# Mutating an antibody Fv against a cupin barrel protein

The target, a Cupin 2 conserved barrel domain-containing protein from Actinomycetes: MDKKSLTAAARQQLKLAASATSGRSSQTLYGGHTHSLRQTLIALTAGQSLAEHETHGEATLQVLTGTLILICGTNEWKGSPGDLLVIPSARHSVKAIDDAVFLLTVAK

The starting antibody Fv: VH: QVQLVQSGAEVKKPGASVKVSCKAFGYTFTLSYMHWVRQAPGQGLEWVGWINLGNGQTNYAQKFQGRVTMTRDTSISTAYMELSRLRSDDTAVYYCARRAFGRNYLDIWGQGTMVTVSS VL: DIQMTQSPSSVSASVGDRVTIACRASESIAYALNWYQQRPGKAPQLLIYAADKLPSGVPSRFSGSGSGTDFTLTINSLQPEDFATYYCQQTFGNSHTFGGGTKLEIK

Predicted structure:
């Protein structure tokens, strides 16, 4: 039985992001070739972005700390702690308004 | 108890350099960014740049690129801004300001350092 | 750099009045907009962050709104200590540019 504290992991990922030249960090918490589900914890320091990409399959973004914007074309969705954003199938990017951590869930 | 204390006023001639210091008290210096913002007499605020106090990475406004250098000395919790090839229009109050932990705004400001550039 | 335009450049008002100050960005900055208050001879102080969020200790008579390119600071029921200069600041772009300021004067 595996147990992970999202609160502790989020604090650690922000520390790693703050030290990284890119201002970003990530940690896959669940997944692998034998799993349909992948969950990745991603931290962005304020002002940093994840590059635009597409998600194959269903995906959600759960905001754990901070404020972020999910961007798809000309549309923007604000995310605050406790929000769940359903990720569109189109190309999208994420930008941190302040230091932010979110859990990305993808079902293949 | 959290505060930023800046070095005293400076008078410089055109072509010289100035180095302003900003000493931090009451918080963990390396966990934050330090911004520098200037204000010419009777004018608005102008963003100069920031330094990541943990890793030394900097980001300067384009207007100051090539003339400004931001550094820090973590052993004495002090940030520095050096501006070279001074001109009369560099006359301003220069503020240091801390970025709030986990946010993208400036929550603690120094008292300001007046830099006067005159021939 | 993203340019920030504030209007009006100055406004005269009386204690108890409601005042609205506008800030416009040259391109979308989403919600990455702060408001600062500067009293004469003092360093600026944060009033609003992320367009509409009020930090602890800031009176509730201050509110912010807007997104994208158009933003508003509203001060309800002006108090004597509110006569100051107000600046918006965007933090979306690489440079964190300020607006030109709005001076709020007593009538």
């Amino acid at each position: 039985m595996d147990k992970k504290s999202l609160t502790a992991a989020a604090r650690q990922q922000l520390k790693l992001a703050a030290s990284a030249t890119s201002g970003r960090s990530s940690q896959t918490l669940y997944g692998g070739h034998t799993h349909s589900l992948r969950q990745t914890l991603i931290a962005l320091t304020a002002g940093q972005s994840l590059a635009e990409h597409e998600t194959h399959g269903e995906a959600t973004l759960q905001v754990l700390t901070g404020t972020l914007i999910l961007i798809c074309g000309t549309n923007e969705w604000k995310g605050s702690p406790g929000d769940l954003l359903v990720i569109p199938s189109a190309r999208h990017s994420v930008k941190a308004i302040d230091d932010a951590v979110f859990l990305l869930t993808v079902a293949k | 108890q959290v505060q930023l204390v800046q070095s005293g006023a400076e008078v410089k001639k055109p072509g010289a350099s100035v180095k302003v210091s900003c000493k931090a008290f009451g918080y963990t210096f390396t966990l934050s960014y330090m911004h520098w913002v200037r204000q010419a007499p009777g004018q608005g605020l102008e963003w100069v740049g920031w330094i990541n106090l943990g890793n030394g990475q900097t980001n300067y406004a384009q207007k100051f690129q090539g003339r400004v250098t931001m550094t820090r000395d973590t052993s004495i919790s002090t940030a520095y801004m050096e501006l070279s090839r001074l001109r009369s229009d560099d006359t301003a109050v220069y503020y240091c300001a801390r970025r709030a932990f986990g946010r993208n705004y400036l929550d603690i400001w120094g008292q300001g350092t007046m830099v006067t550039v005159s021939s | 750099d993203i340019q920030m335009t504030q209007s009006p450049s100055s406004v005269s008002a009386s204690v108890g009045d409601r005042v609205t100050i506008a800030c416009r960005a040259s391109e979308s900055i989403a919600y990455a907009l702060n408001w600062y208050q500067q009293r004469p001879g003092k360093a600026p102080q944060l009033l609003i962050y992320a367009a509409d969020k009020l930090p602890s200790g800031v009176p509730s008579r201050f509110s912010g709104s807007g997104s994208g390119t158009d933003f508003t600071l509203t001060i309800n029921s002006l108090q004597p200590e509110d006569f100051a200069t107000y600046y918006c600041q965007q933090t979306f772009g690489n440079s964190h540019t300020f607006g030109g300021g709005t001076k709020l004067e007593i009538k």

The site combines a helix around target A18, hydrophobic I69 and I97, basic K78 and K95, and acidic D98 and D99. At the start, the heavy chain meets the helix and the acidic pair, while the light chain covers the isoleucines and lysines. Numbering is sequential along each chain.

All structures and binding effects here are computed, and none is measured. Each mutant is compared with the parent sequence, the best design up to that point.

## 1. Heavy-chain M34I + light-chain A30V

Q: Would this mutant bind less well than the parent sequence?

A: Yes, it is predicted to bind less well. Light-chain A30 rests against target I69, while heavy-chain M34 has no consistent target contact. Branched valine may crowd I69, but the mutant has no reliable pose and either mutation could be responsible.

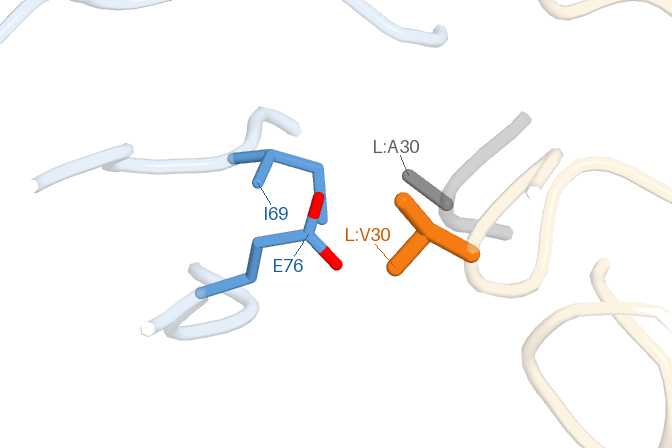
Light-chain A30V near target I69 and E76, with the old side chain gray, the new one orange and target residues blue. Each close-up shows one of several predicted models, with close polar atoms joined by dashes; the discussion ignores those that don't recur across predictions.

## 2. Heavy-chain N55S + R103L

Q: Which way does affinity move with N55S + R103L?

A: Downward, in the prediction. Heavy-chain N55 only grazes target A18, S19 and A20, but heavy-chain R103 forms a salt bridge with target D98. Leucine cannot pair with that charge, a plausible cost, though the mutant's placement is too uncertain to confirm it.

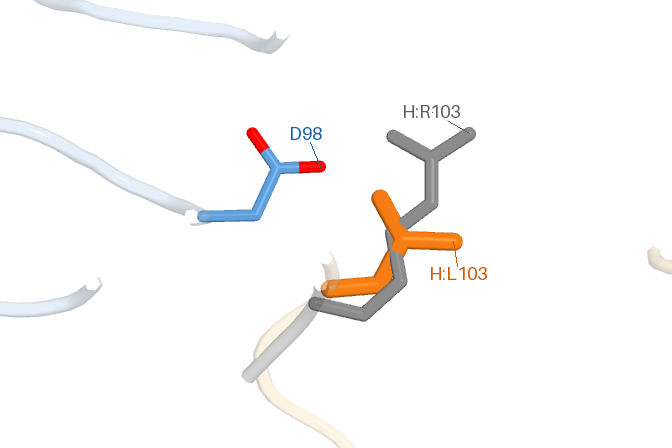
Heavy-chain R103L near target D98, overlaid on the parent's pose.

## 3. Light-chain F92W

Q: If the binder carried F92W, would binding get stronger?

A: Yes, predicted binding gets much stronger. Phenylalanine lies against target K95 and hydrogen-bonds to it through the backbone. Tryptophan keeps these contacts and also reaches target I69, I71 and I97, so its larger ring probably buries more hydrophobic surface. Although heavy-chain N52 loses its hydrogen bond to the target A18 backbone, this mutant becomes the parent sequence.

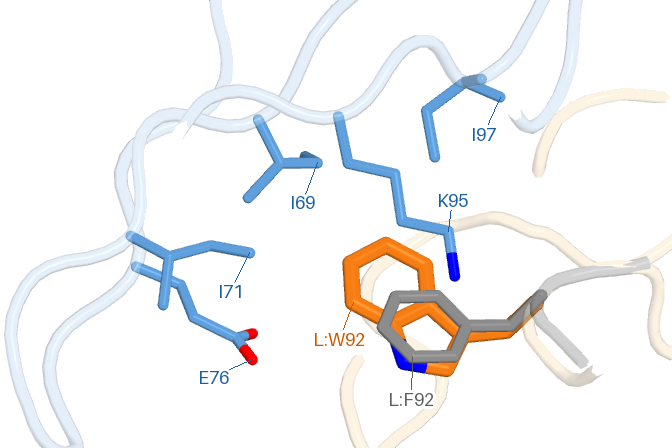
Light-chain F92W among target I69, I71, E76, K95 and I97.

## 4. Heavy-chain G54I + F101L

Q: How would binding shift with G54I + F101L?

A: It is predicted to strengthen greatly. Neither original residue holds a lasting target contact. Now heavy-chain I54 sits against target A18 and S19, and heavy-chain L101 against target L14, K15 and A18, suggesting that aliphatic side chains suit this helix.

Heavy-chain L31 also meets target K15, and heavy-chain N52 and N55 hydrogen-bond to the helix backbone. In exchange, heavy-chain R103 loses its salt bridge and packing with target D98, and heavy-chain G102 its backbone-to-backbone bond with target D99. Both mutations are carried forward and share the credit.

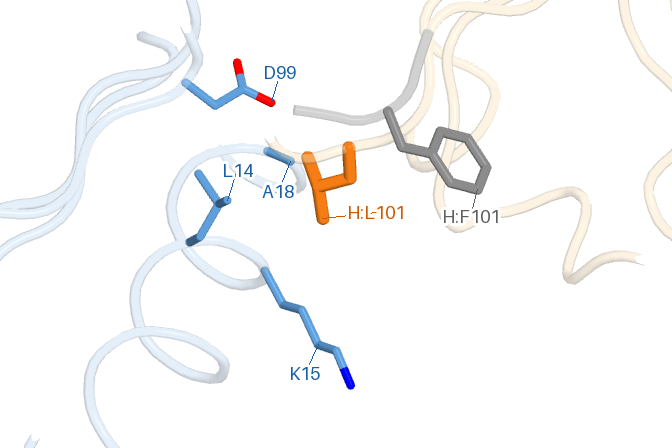
Heavy-chain F101L beside target L14, K15, A18 and D99.

## 5. Heavy-chain G102R + light-chain A32F

Q: Would this pair leave the antibody binding less well?

A: Yes, far less well by prediction. In the parent sequence, the heavy-chain G102 backbone still hydrogen-bonds to target D99, and light-chain A32 brushes target I97. Both replacements are much bulkier and may not fit, but there is no dependable pose to show a clash.

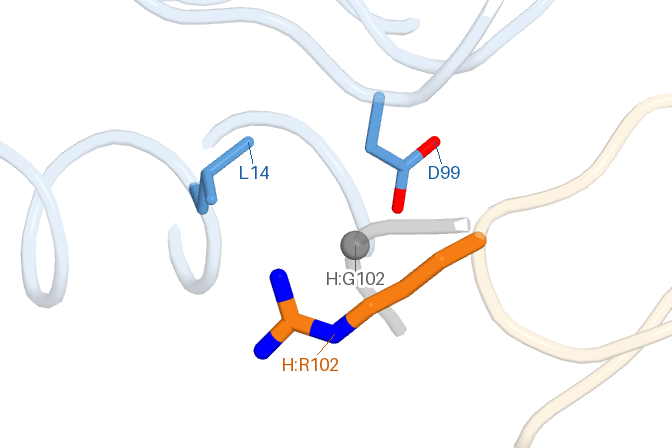
Heavy-chain G102R near target L14 and D99.

## 6. Heavy-chain Q57N + light-chain S28L

Q: In which direction does affinity move with these mutations?

A: Computed affinity moves downward. Heavy-chain Q57 hydrogen-bonds to the target T21 backbone, whereas asparagine, one carbon shorter, only just reaches T21. Light-chain S28 has a faint contact with target E76 that leucine does not sustain. The lost hydrogen bond is a likely cause, though it is not tested alone.

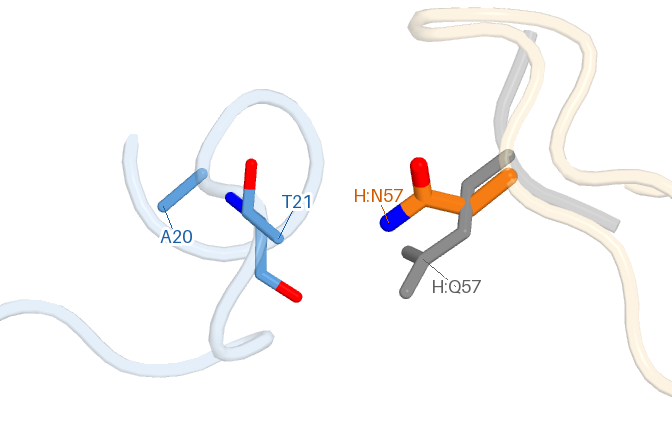
Heavy-chain Q57N beside target A20 and T21.

## 7. Heavy-chain L101F + light-chain W92F

Q: Would restoring both phenylalanines make binding stronger?

A: No, it is expected to weaken sharply. Heavy-chain F101 gives up leucine's packing with target L14, K15 and A18, and heavy-chain L31 loses its own with K15. Light-chain F92 keeps the target K95 contacts, the only steady ones tryptophan makes in this parent. The heavy-chain R103 salt bridge with target D98 and the G102 backbone pairing with target D99 return, apparently without making up the loss.

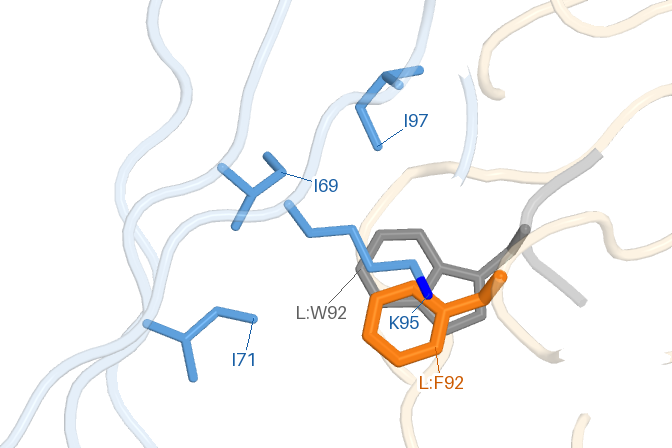
Light-chain W92F among target I69, I71, K95 and I97.

## 8. Heavy-chain R103I

Q: How would binding shift if the binder took on R103I?

A: It would probably not shift, according to the prediction. Arginine here only skims target D98 and D99, as does isoleucine, while heavy-chain N104 gains packing against D98. With the salt bridge already absent, the charge seems dispensable. The parent sequence keeps R103.

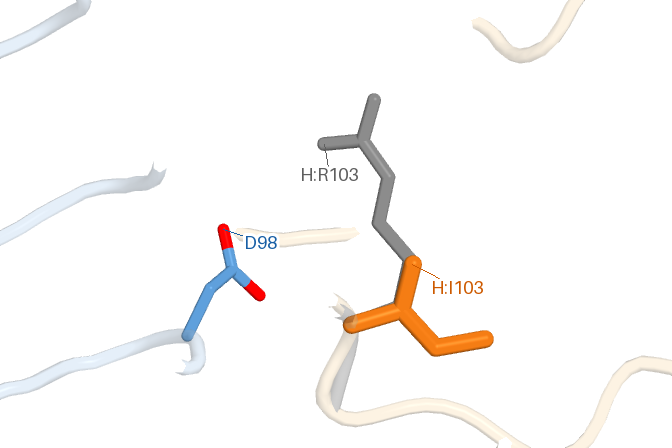
Heavy-chain R103I next to target D98.

## 9. Heavy-chain R99F + light-chain D52S

Q: Would this mutant hold the target less well than the parent sequence?

A: Yes, modelled binding is much weaker. Heavy-chain R99 forms a salt bridge with target D99, which uncharged phenylalanine cannot do. Light-chain D52 touches target K78 only lightly in this parent. That points toward the arginine, but the mutations come together and the mutant cannot be placed with confidence.

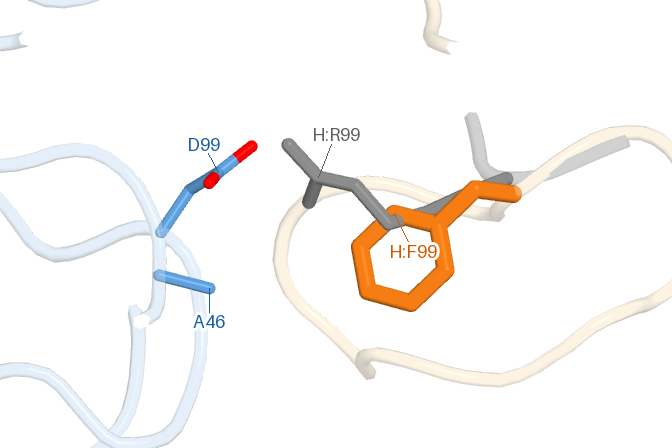
Heavy-chain R99F near target A46 and D99, overlaid on the parent's pose.

## 10. Heavy-chain Q57E + light-chain W92F

Q: Where does affinity go with this combination?

A: Steeply downward, as computed. Heavy-chain E57 loses glutamine's hydrogen bond to the target T21 backbone, perhaps because a carboxylate cannot donate one. The heavy-chain N104 backbone also loses its bond to target D98. Light-chain F92 retains the target K95 contacts, so the contacts do not reveal what the smaller ring costs.

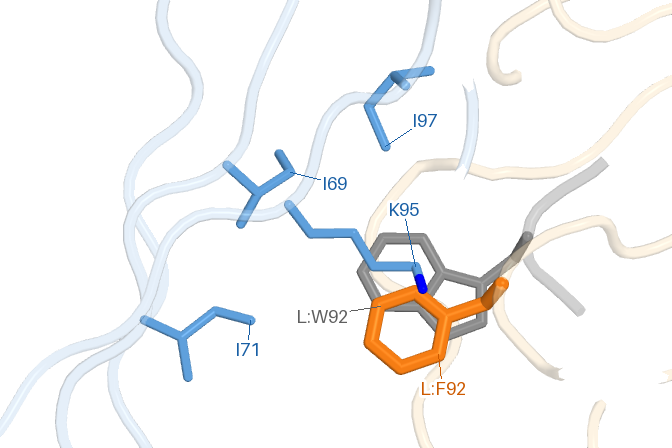
Light-chain W92F with target I69, I71, K95 and I97.

## 11. Light-chain W92Q

Q: If the binder carried W92Q, would it bind more strongly?

A: No, predicted binding weakens instead. Glutamine hydrogen-bonds to target K95 but lacks the ring's packing against it. Light-chain A30 also loses its packing with target I69, and heavy-chain Q57 and N104 lose hydrogen bonds to target T21 and D98. A broad ring along lysine's hydrocarbon stem may help seat the whole Fv.

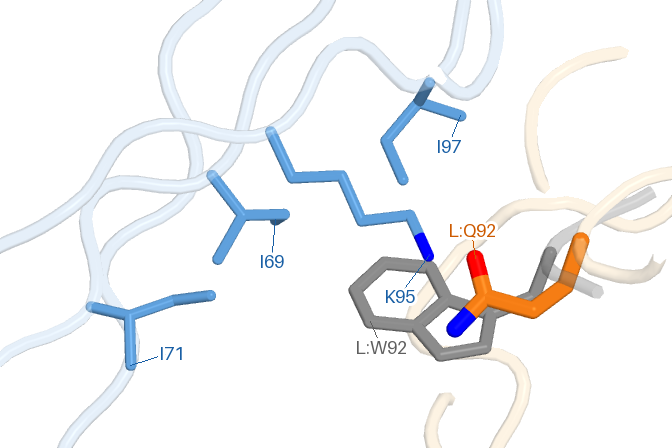
Light-chain W92Q among target I69, I71, K95 and I97.

## 12. Heavy-chain L31D + Y105A

Q: How would binding respond to L31D + Y105A?

A: It is expected to strengthen. Heavy-chain L31 lies against target K15; aspartate makes only slight contact, though its negative charge may attract the lysine. Neither tyrosine nor alanine at heavy-chain 105 steadily contacts the target.

Heavy-chain G102 regains its backbone pairing with target D99, while heavy-chain L101 loses packing with target L14 and K15, hinting that CDR-H3 settles differently. The contacts do not show which mutation helps, and both enter the parent sequence.

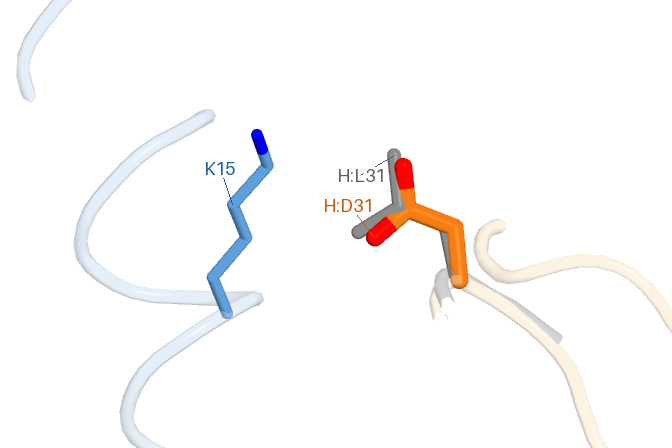
Heavy-chain L31D beside target K15.

## 13. Heavy-chain R99E + L101F

Q: Would the R99E + L101F mutant bind less well?

A: Yes, the predicted loss is large. Glutamate replaces the salt bridge to target D99 with a like charge, and phenylalanine replaces the leucine resting on target A18. Repulsion and a poorer fit to the helix are both plausible, though no trustworthy pose is available to check either.

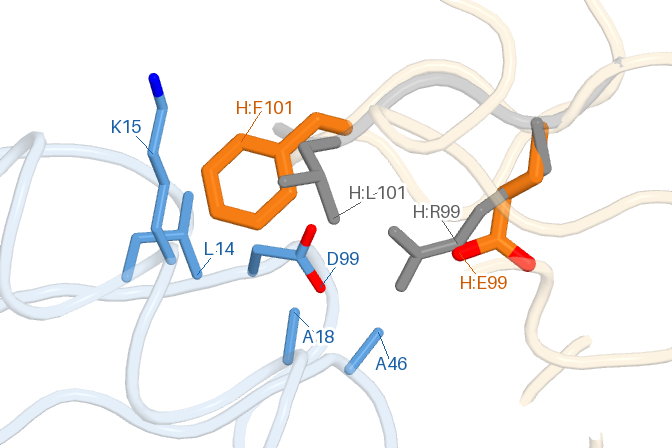
Heavy-chain R99E + L101F near target L14, K15, A18, A46 and D99, overlaid on the parent's pose.

## 14. Heavy-chain A100G + light-chain A32V

Q: Which way do these mutations move affinity?

A: Far downward, in the model. Local contacts do not explain it: heavy-chain G100 still grazes target D99, and light-chain V32 still rests on target I97. Elsewhere, heavy-chain L101 trades target A18 for K15, heavy-chain Q57 loses its bond to target T21, and light-chain D52 loses the salt bridge it makes with target K78 in this parent. A looser loop or the bulkier valine may shift the Fv.

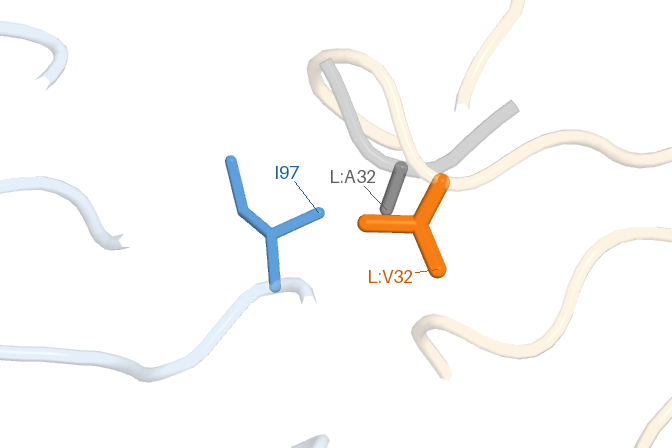
Light-chain A32V beside target I97.

## 15. Heavy-chain I54F + G102F

Q: Would binding get stronger with I54F + G102F?

A: No, it is predicted to weaken greatly. Heavy-chain F54 keeps target S19 but loses A18. Heavy-chain F102 reaches target L14 and keeps the backbone pairing with target D99, though not glycine's additional bond there. Heavy-chain L101 also leaves target A18, and heavy-chain Q57 and N104 lose hydrogen bonds to target T21 and I97. The rings may push neighbouring residues out of position.

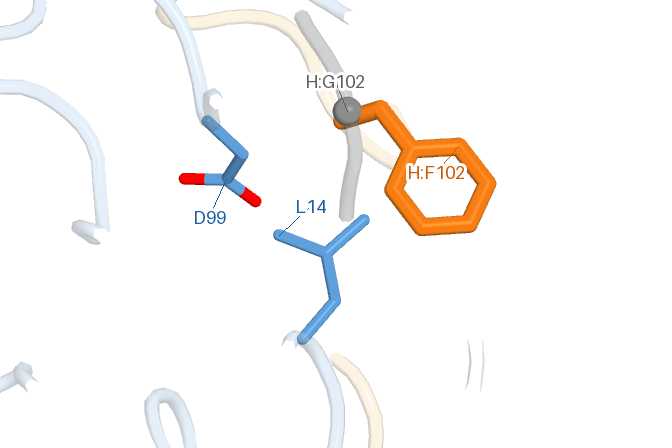
Heavy-chain G102F near target L14 and D99.

## The resulting design

The best design is mutant 12: VH: QVQLVQSGAEVKKPGASVKVSCKAFGYTFTDSYMHWVRQAPGQGLEWVGWINLINGQTNYAQKFQGRVTMTRDTSISTAYMELSRLRSDDTAVYYCARRALGRNALDIWGQGTMVTVSS VL: DIQMTQSPSSVSASVGDRVTIACRASESIAYALNWYQQRPGKAPQLLIYAADKLPSGVPSRFSGSGSGTDFTLTINSLQPEDFATYYCQQTWGNSHTFGGGTKLEIK

It carries heavy-chain L31D + G54I + F101L + Y105A and light-chain F92W. It is predicted to bind far better than the starting Fv, with a confidently modelled interface.

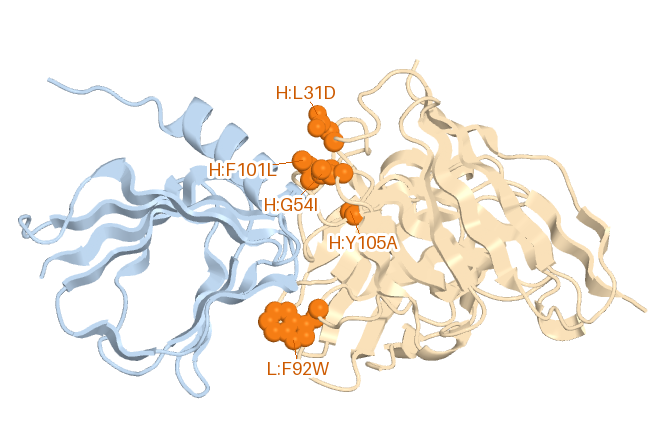
The final complex, with the target pale blue, the binder pale orange and side chains that differ from the start as orange spheres.

## What this target wants from a binder

The predictions favor tryptophan at light-chain 92, against target K95, over either phenylalanine or glutamine. Nearby, light-chain A30, Y31 and A32 cover target I69 and I97, and light-chain D52 pairs with target K78.

The other preferences come mostly from paired mutations and are less certain. Along the target helix and the adjoining loop, the predictions favor aliphatic heavy-chain I54 and L101, with the amides of heavy-chain N52, N55 and Q57 bonding to the target backbone. Around target D98 and D99, they favor positive heavy-chain R99 and the hydrogen bonds of heavy-chain G102 and N104. Heavy-chain D31 and A105 are favored as a pair, and heavy-chain 103 tolerates isoleucine once its salt bridge is gone.

The predictions argue against removing or reversing the charge at heavy-chain 99, shortening or charging heavy-chain Q57, and placing phenylalanine at heavy-chain 54 or 101. Small residues also seem best left alone: every mutant that alters light-chain A30 or A32, or heavy-chain A100 or G102, is predicted to bind less well.